# A minibinder against bacterial thymidylate synthase

The starting design, an 83-residue minibinder, sat with its first strand paired along a strand of its target, bacterial thymidylate synthase. Its N-terminal loop lay against the target's helices, while its own helices covered the face of the target's sheet.

Target sequence: MEKLDFLSLKASDLKHLKIVVSKDQIFRDLSDETVILHLGTGLYCGLNEVGAIVWAQIKESMSIQGILDMLLKEYDVDPEQCRLDLLKLLQQLADNDLIEIVNEKDS

Starting binder: NREPSFGDNMFIIEVGEYDEEKDVYRVIVRQGDRIVTRTYKASDLEAIAEEARDNPYGRELLAAYKRAKEEGKPIDFRNILEQ

Computed backbone of the complex, before any changes:
């Protein structure tokens, strides 16, 4: 199965690519963390405070750019560094089959 | 942590022994090459399995948590897969 390389995405891709959560997962917010169980793989994983905020945005079917915009409003951080870190997190989620990409340009 | 660390936002959780005194599960948290031990409240982890009880994995997880609490034994995911 071909995997998307999030760290190589262009700015236009961020606006058009939408992220959705995988259907076969259950999660629970635990204080400022989120714990996710992937029912198809049996994988347990956790998201720290920032990861939990990103996860909440993915549940709203936000574009990658939309999630980035929200993070830049929430945190006073360098925009380029925030973008790279967001893409790294999305890569980790995708590598663990916790999210799926909807490429609207291909539809 | 107060500082956002986007590069270390996801970690793998391997559930281990139930601690009946504190009503927590001891877990191993793995983040790349780092391995640390933490605890999670038993009700928190069990709630995840309860939400998935219409799924075969969720039912087996819930049964494993109940068994771990009753017997004081660690959860063994291999047993879950051996249905």
């Amino acid at each position: 199965m071909e995997k998307l390389d999030f760290l190589s995405l262009k700015a236009s891709d961020l606006k058009h690519l939408k992220i959705v959560v995988s259907k076969d997962q259950i999660f629970r917010d635990l204080s400022d963390e989120t714990v996710i169980l992937h029912l198809g793989t049996g994988l347990y994983c956790g998201l720290n405070e920032v990861g939990a905020i990103v996860w909440a945005q993915i549940k709203e079917s936000m574009s990658i750019q939309g999630i980035l915009d929200m993070l830049l409003k929430e945190y006073d951080v360098d925009p380029e560094q925030c973008r790279l870190d967001l893409l790294k997190l999305l890569q980790q989620l995708a590598d663990n089959d916790l999210i799926e990409i909807v490429n609207e340009k291909d539809s | 942590n107060r500082e956002p660390s986007f590069g270390d936002n996801m970690f793998i959780i391997e559930v281990g022994e139930y601690d009946e005194e504190k009503d927590v599960y001891r877990v191993i948290v793995r983040q790349g090459d780092r391995i640390v031990t933490r605890t999670y409240k038993a009700s928190d982890l069990e709630a995840i399995a309860e939400e998935a009880r219409d799924n075969p994995y969720g039912r087996e997880l819930l049964a494993a948590y109940k068994r771990a609490k009753e017997e004081g034994k660690p959860i063994d995911f291999r047993n879950i897969l051996e249905q």

Backbone hydrogen bonds joined binder Asn9, Phe11 and Ile13 to target Asn48, Gly46 and Tyr44, respectively. Binder Met10 reached between the target's strand and a helix, and binder Ile48 and Leu61 rested on the sheet around target Leu37.

All structures and outcomes here were computed, with nothing measured experimentally. Each round was compared with the parent sequence, the best design up to that point. Below, target residues are labelled as such, and all others belong to the binder.

## The paired strand and the N-terminal loop

Round 1 put valine in place of Phe11 and tyrosine in place of Ile12, both in the first strand, and the modelled interface deteriorated. Val11 kept the backbone bond to target Gly46 but no longer reached target Leu47 and Asn48. Tyr12 left target Leu43 for target Cys45 and a hydrogen bond to target Asn96. Either loss of packing could have outweighed that new bond, and the pair was dropped.

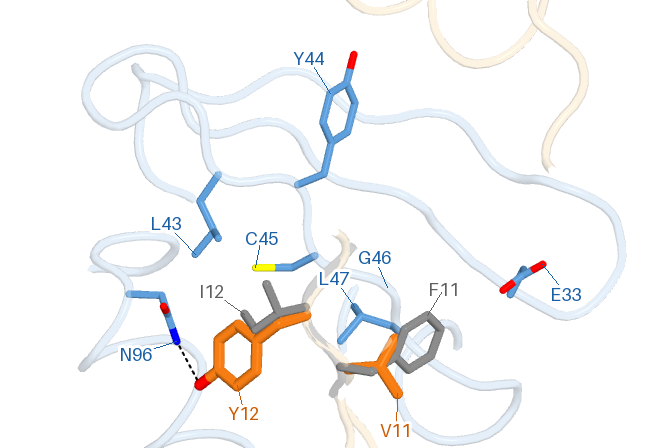
Valine in place of Phe11 and tyrosine in place of Ile12 near target Leu43, Gly46, Leu47 and Asn96, with old side chains gray, new ones orange and target residues blue. In every panel, a dashed line is a polar contact in that particular model; the description keeps to bonds found in a majority of the models.

With isoleucine in place of Phe6 and glutamine in place of Met10, predicted binding was weaker in round 2. In the loop, Ile6 gained target Leu89 but lost target Tyr75, Val77 and Cys82. Gln10 made a backbone bond to target Gly46 but gave up methionine's pocket around target Leu47 and Leu93, probably a poor home for an amide. Neither replacement was kept.

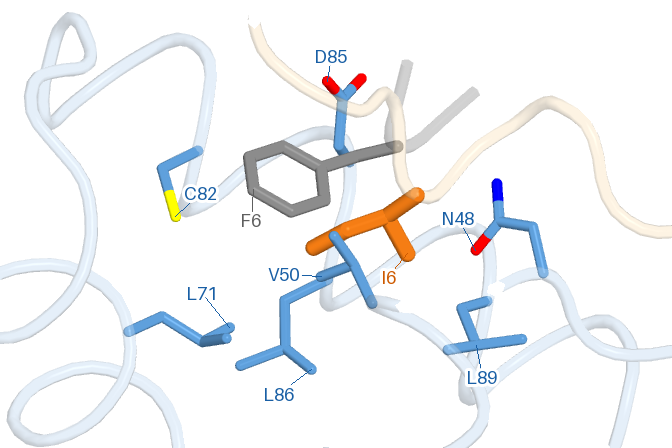
Isoleucine in place of Phe6, beside target Val50, Asp85 and Leu89.

Round 3 tried lysine in place of both Phe6 and Arg38, and predicted binding was about the same, so the parent sequence stayed. On the third strand, Lys38 preserved the salt bridge to target Glu33. Lys6 made no lasting contact, suggesting that the phenyl ring's packing had been dispensable.

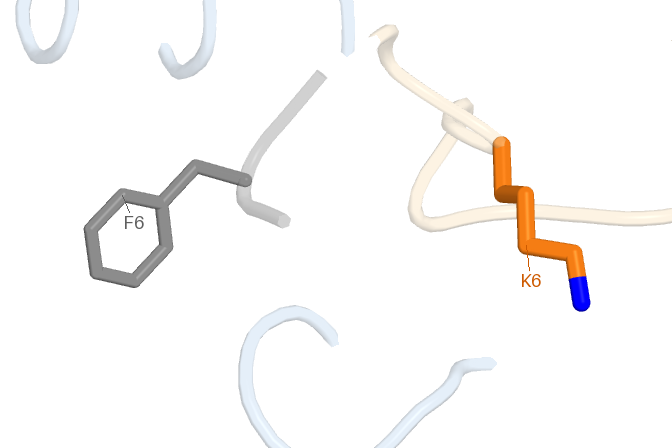
Lysine in place of Phe6, with the old binder laid onto the new pose and no target residue near enough to draw.

Aspartate in place of Phe6 and phenylalanine in place of Ile13 made little difference to the modelled interface in round 4 and were set aside. Asp6 only grazed target Lys88. Phe13 kept isoleucine's backbone bond and its contacts with target Val35, Tyr44 and Cys45, so there appeared to be room for a ring.

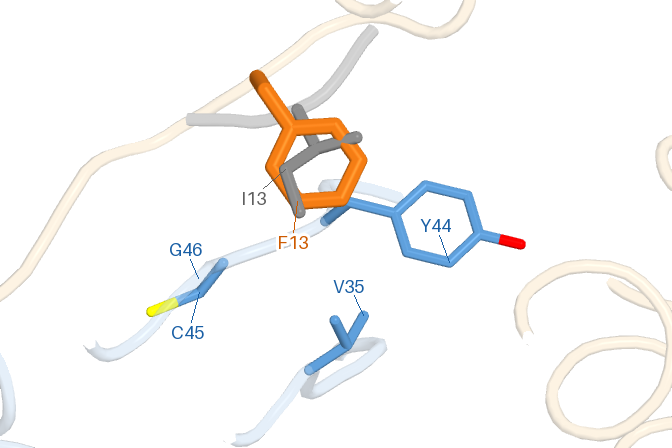
Phenylalanine in place of Ile13, with target Val35, Tyr44 and Cys45.

In round 5, lysine in place of Gly7 and leucine in place of Phe11 were expected to hurt and were not retained. Lys7, like the loop glycine, hardly met the target. Leu11 held target Gly46 but lost target Leu47 and Asn48, as valine had, hinting that hydrophobicity alone was insufficient here.

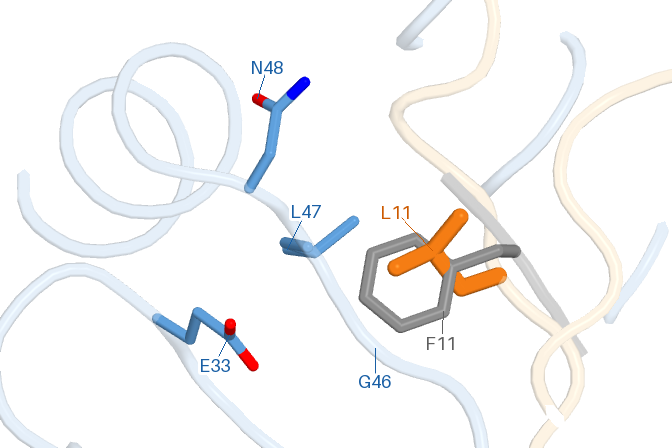
Leucine in place of Phe11, alongside target Gly46, Leu47 and Asn48.

## The helices over the target's sheet

Round 6 introduced valine in place of Ala47 in the first helix and tyrosine in place of Leu61 in the second. The modelled interface improved greatly, and this became the parent sequence. Val47 lay against target Arg28, as alanine had. Tyr61 preserved leucine's packing against target Leu37 and Tyr44 and added a hydrogen bond to the backbone of target Gly42, while Asn55 gained one to the backbone of target Leu39. Tyrosine can cover a hydrophobic surface and place its hydroxyl at the polar rim, which made it the likelier contributor, although this round did not separate the two.

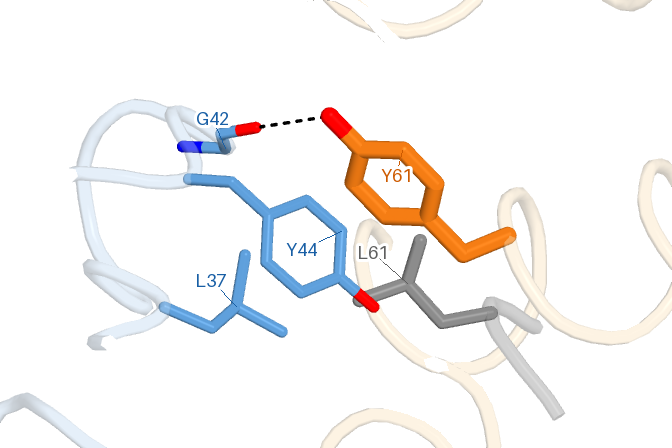
Tyrosine in place of Leu61, with target Leu37, Gly42 and Tyr44.

## The first strand and its surroundings

Serine in place of Gly7 and phenylalanine in place of Ile13 made predicted binding much weaker in round 7 and were discarded. Ser7 only brushed target Lys88 and Phe13 added target Cys45, but Asn9 lost its side-chain bond to target Asn48 and its contact with target Leu89. Since Phe13 had been tolerated earlier, the loop may have needed glycine's flexibility.

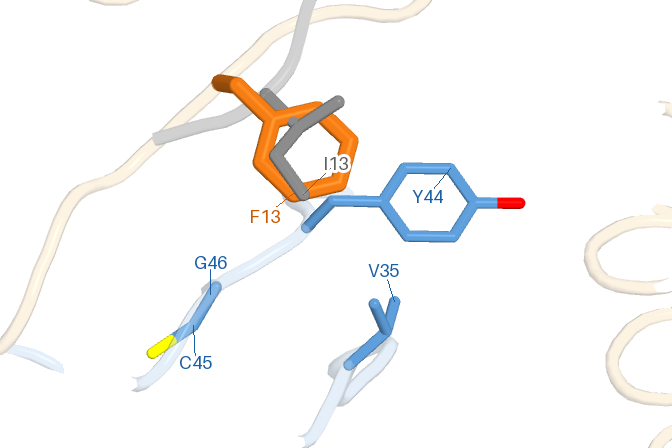
Phenylalanine in place of Ile13, near target Val35, Tyr44, Cys45 and Gly46.

Round 8 put proline in place of Asn9 and glutamate in place of Pro56, and the modelled interface deteriorated. Position 56, in the second helix, stayed clear of the target. Pro9, lacking both a backbone NH and an amide side chain, lost the hydrogen bonds to target Asn48, and Met10 slipped away from target Cys45, Gln92 and Leu93. The entry to the strand had apparently been disturbed, and the parent sequence stood.

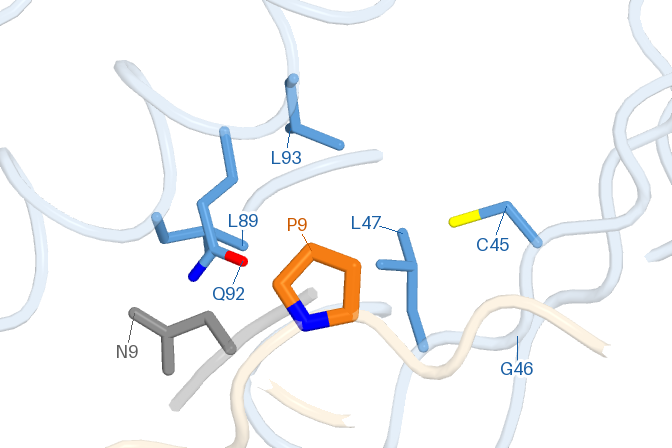
Proline in place of Asn9 near target Leu47, Leu89 and Gln92, with the old binder laid onto the new pose.

Glutamate in place of Met10 and tyrosine in place of Leu81, in round 9, were expected to hurt badly and were rejected. Glu10 abandoned the pocket and merely skimmed target Cys45 and Gly46, consistent with the cost of burying a charge among leucines. In the C-terminal loop, Tyr81 shifted from target Gly42 and Leu43 to target Leu39, Gly40 and Thr41, bonding to the backbone of target Leu39 as Asn55 lost its own bond there.

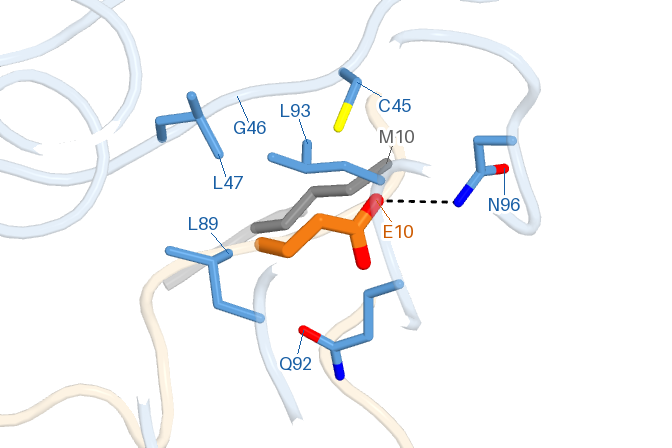
Glutamate in place of Met10, with target Cys45, Leu47, Gln92 and Leu93.

Round 10 placed asparagine in place of both Phe11 and Tyr57, and predicted binding was far weaker. Asn11 retained only the backbone bond to target Gly46. In the second helix, Tyr57 had covered the target loop from Leu39 to Gly42, which Asn57 scarcely reached. Losing either ring's broad surface could have been costly, and both were restored.

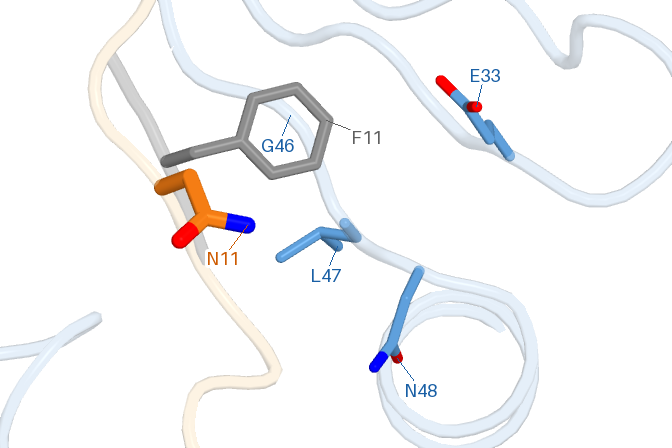
Asparagine in place of Phe11, beside target Gly46, Leu47 and Asn48.

Phenylalanine in place of Ile13 and alanine in place of Val47 left predicted binding essentially unchanged in round 11 and were not adopted. Phe13 added contacts with target Cys45 and Gly46, perhaps offset by Asn9 losing its side-chain bond to target Asn48. Ala47 still met target Arg28, suggesting that valine's extra bulk mattered little.

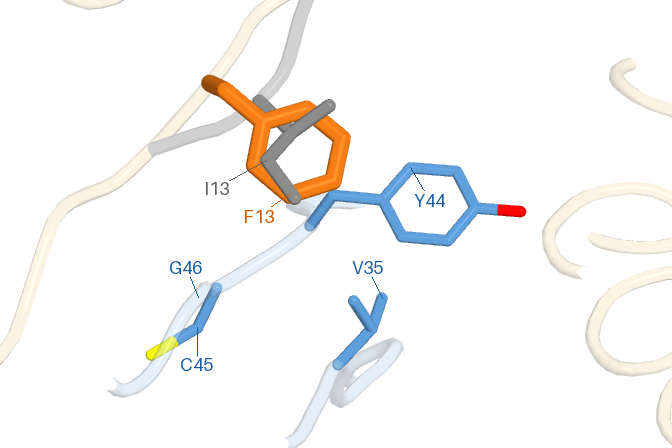
Phenylalanine in place of Ile13, among target Val35, Tyr44, Cys45 and Gly46.

Round 12 combined valine in place of Glu17, in the first strand, with alanine in place of Val47. Predicted binding was stronger, and both entered the parent sequence. Position 17 had no persistent target contact before or after, and position 47 stayed against target Arg28, so the local contacts did not explain the gain. The effect may have been indirect: Tyr57 gained a hydrogen bond to the backbone of target Thr41 and Phe77 settled against target Tyr44, though the first strand shed some packing.

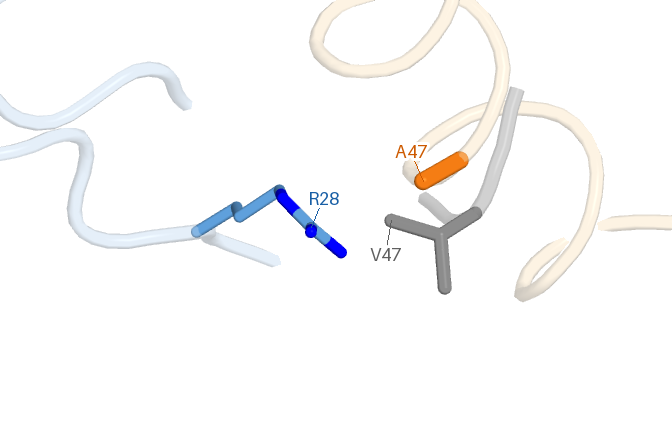
Alanine in place of Val47, next to target Arg28.

With asparagine in place of Phe6 and glutamate in place of Asp44, the modelled interface held level in round 13, and neither was carried forward. Phe6 had by now rested only on target Asp85, so little was given up when Asn6 just grazed target Lys88. In the first helix, Glu44 conserved both the charge and the contact with target Leu30.

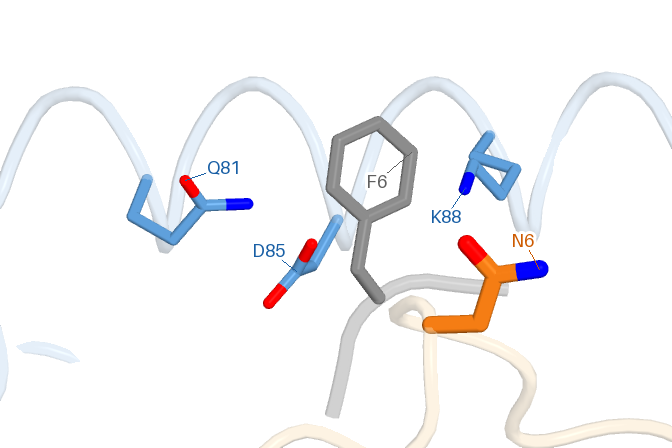
Asparagine in place of Phe6, near target Gln81, Asp85 and Lys88.

Round 14, with threonine in place of Phe11 and lysine in place of Arg38, weakened predicted binding and was dropped. Lys38 again maintained the salt bridge to target Glu33. Thr11 added a hydrogen bond to the backbone of target Gly46 but lost the packing against target Gly46 and Leu47, probably an unfavorable trade.

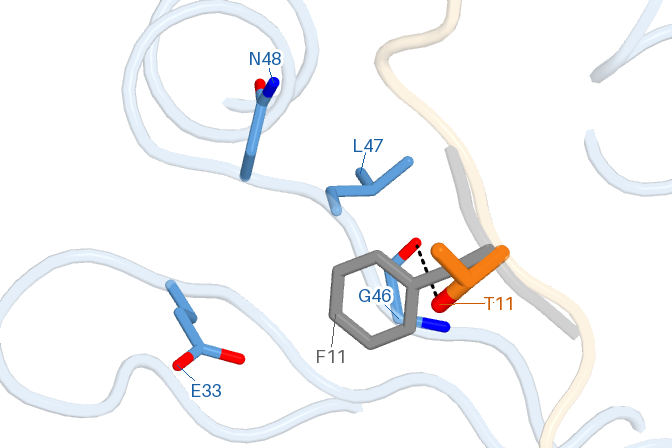
Threonine in place of Phe11, with target Glu33, Gly46 and Leu47.

Serine in place of both Phe6 and Asn9 was predicted to be neutral in round 15, leaving the parent sequence intact. Ser6 made only glancing contact with target Asp85. Ser9 lost the side-chain bond to target Asn48 but kept the backbone bond and the contact with target Leu89, which seemed to suffice.

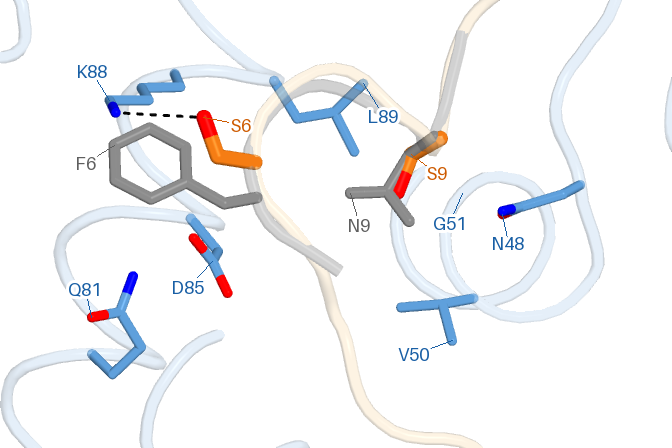
Serine in place of both Asn9 and Phe6, near target Asn48, Asp85 and Leu89.

Round 16 put methionine in place of both Phe11 and Glu51, with no appreciable change in predicted binding, and neither was kept. Met51 stayed on target Ile26 from the first helix. Met11 held the backbone bond and spread across target Glu33, Gly46, Leu47 and Asn48. Its long, unbranched chain apparently covered this surface as the shorter or branched replacements had not.

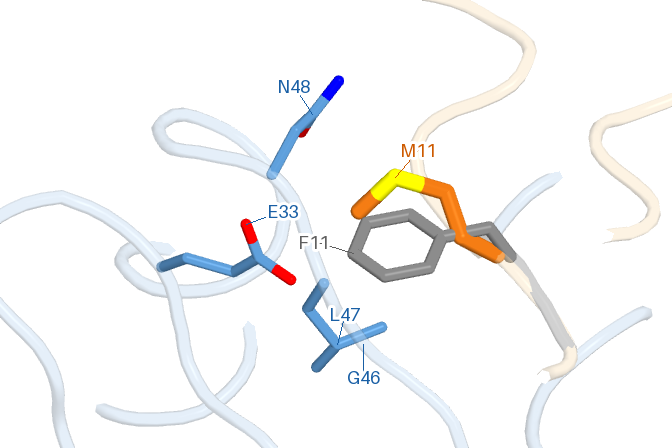
Methionine in place of Phe11, beside target Glu33, Gly46, Leu47 and Asn48.

With glutamine in place of Asn9 and lysine in place of Tyr40, the modelled interface deteriorated sharply in round 17. Gln9 kept the backbone bond to target Asn48 but lost the side-chain bond and turned from target Leu89 toward target Val50 and Gly51. On the third strand, Lys40 took over Arg38's salt bridge to target Glu33 and forfeited tyrosine's packing against target Leu30 and Val35. Either change could have been responsible, and both were discarded.

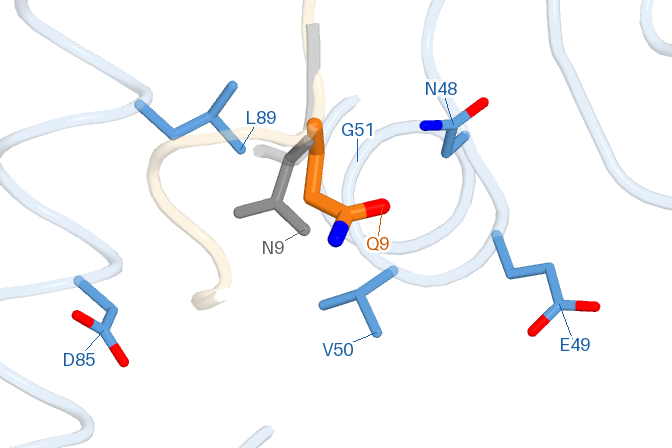
Glutamine in place of Asn9, with target Asn48, Val50, Gly51 and Leu89.

In round 18, methionine in place of Asn1 and valine in place of Met10 were expected to hurt considerably, so the parent sequence remained. The terminal residue hardly engaged the target in either form. Val10 still met target Leu47, Gln92 and Leu93 but lost target Cys45 and Asn96, suggesting that it was too short to fill the pocket.

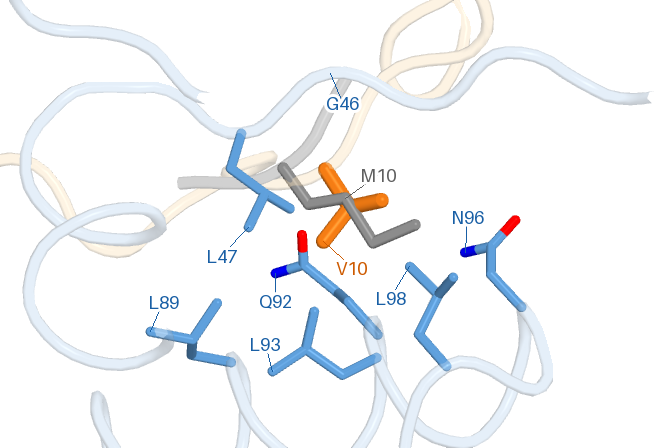
Valine in place of Met10, among target Leu47, Gln92, Leu93 and Asn96.

## The patch around target Tyr44

Round 19 put glutamine in place of Ile48 and leucine in place of Phe77, and predicted binding was weaker. Leu77, in the C-terminal loop, still touched target Tyr44. From the first helix, Gln48 formed hydrogen bonds to target Tyr44 and the backbone of target Val35, but lost isoleucine's packing against target Leu37 and Tyr44. Those bonds probably did not repay the burial of an amide on a hydrophobic patch, and the pair was not retained.

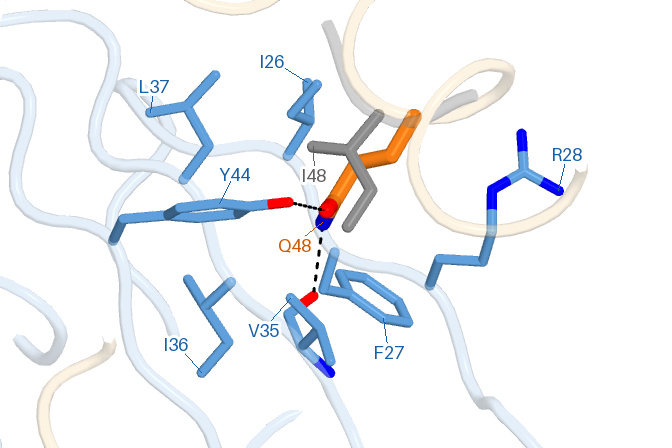
Glutamine in place of Ile48, with target Arg28, Val35, Leu37 and Tyr44.

## The interface as a whole

The best design came from round 12, with far stronger predicted binding than the start. Because position 47 had returned to alanine, it differed only by valine in place of Glu17 and tyrosine in place of Leu61.

Final binder: NREPSFGDNMFIIEVGVYDEEKDVYRVIVRQGDRIVTRTYKASDLEAIAEEARDNPYGREYLAAYKRAKEEGKPIDFRNILEQ

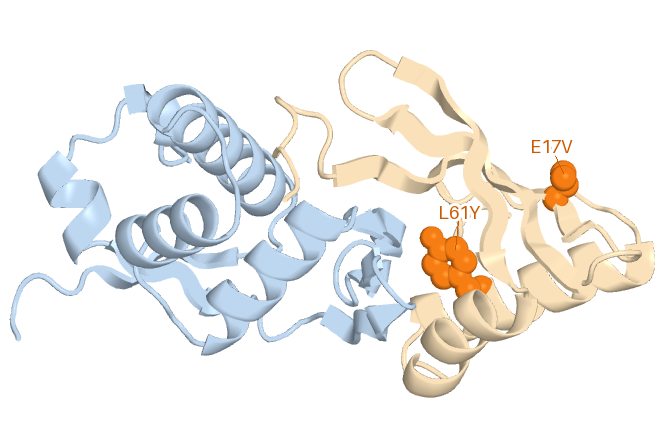
The whole final complex, with the target pale blue, the binder pale orange and side chains that differ from the start as orange spheres.

The predictions favored backbone pairing through binder positions 9, 11 and 13, supported by asparagine or serine at 9, methionine in the pocket at 10, and phenylalanine or methionine at 11. Over the target's sheet and adjoining loop, they favored a hydrophobic residue at 48 and tyrosines at 40, 57 and 61, each ring combining packing with a hydrogen bond. Either arginine or lysine served at 38, position 6 accepted varied polar residues, and valine at 17 accompanied a gain without steady target contact.

Since replacements came in pairs, these preferences remained inferences. On that footing, the predictions argued against polar or short side chains at 10, small or branched ones at 11, proline or glutamine at 9, replacing Gly7, and trading hydrophobic coverage at 40, 48 or 57 for polar groups.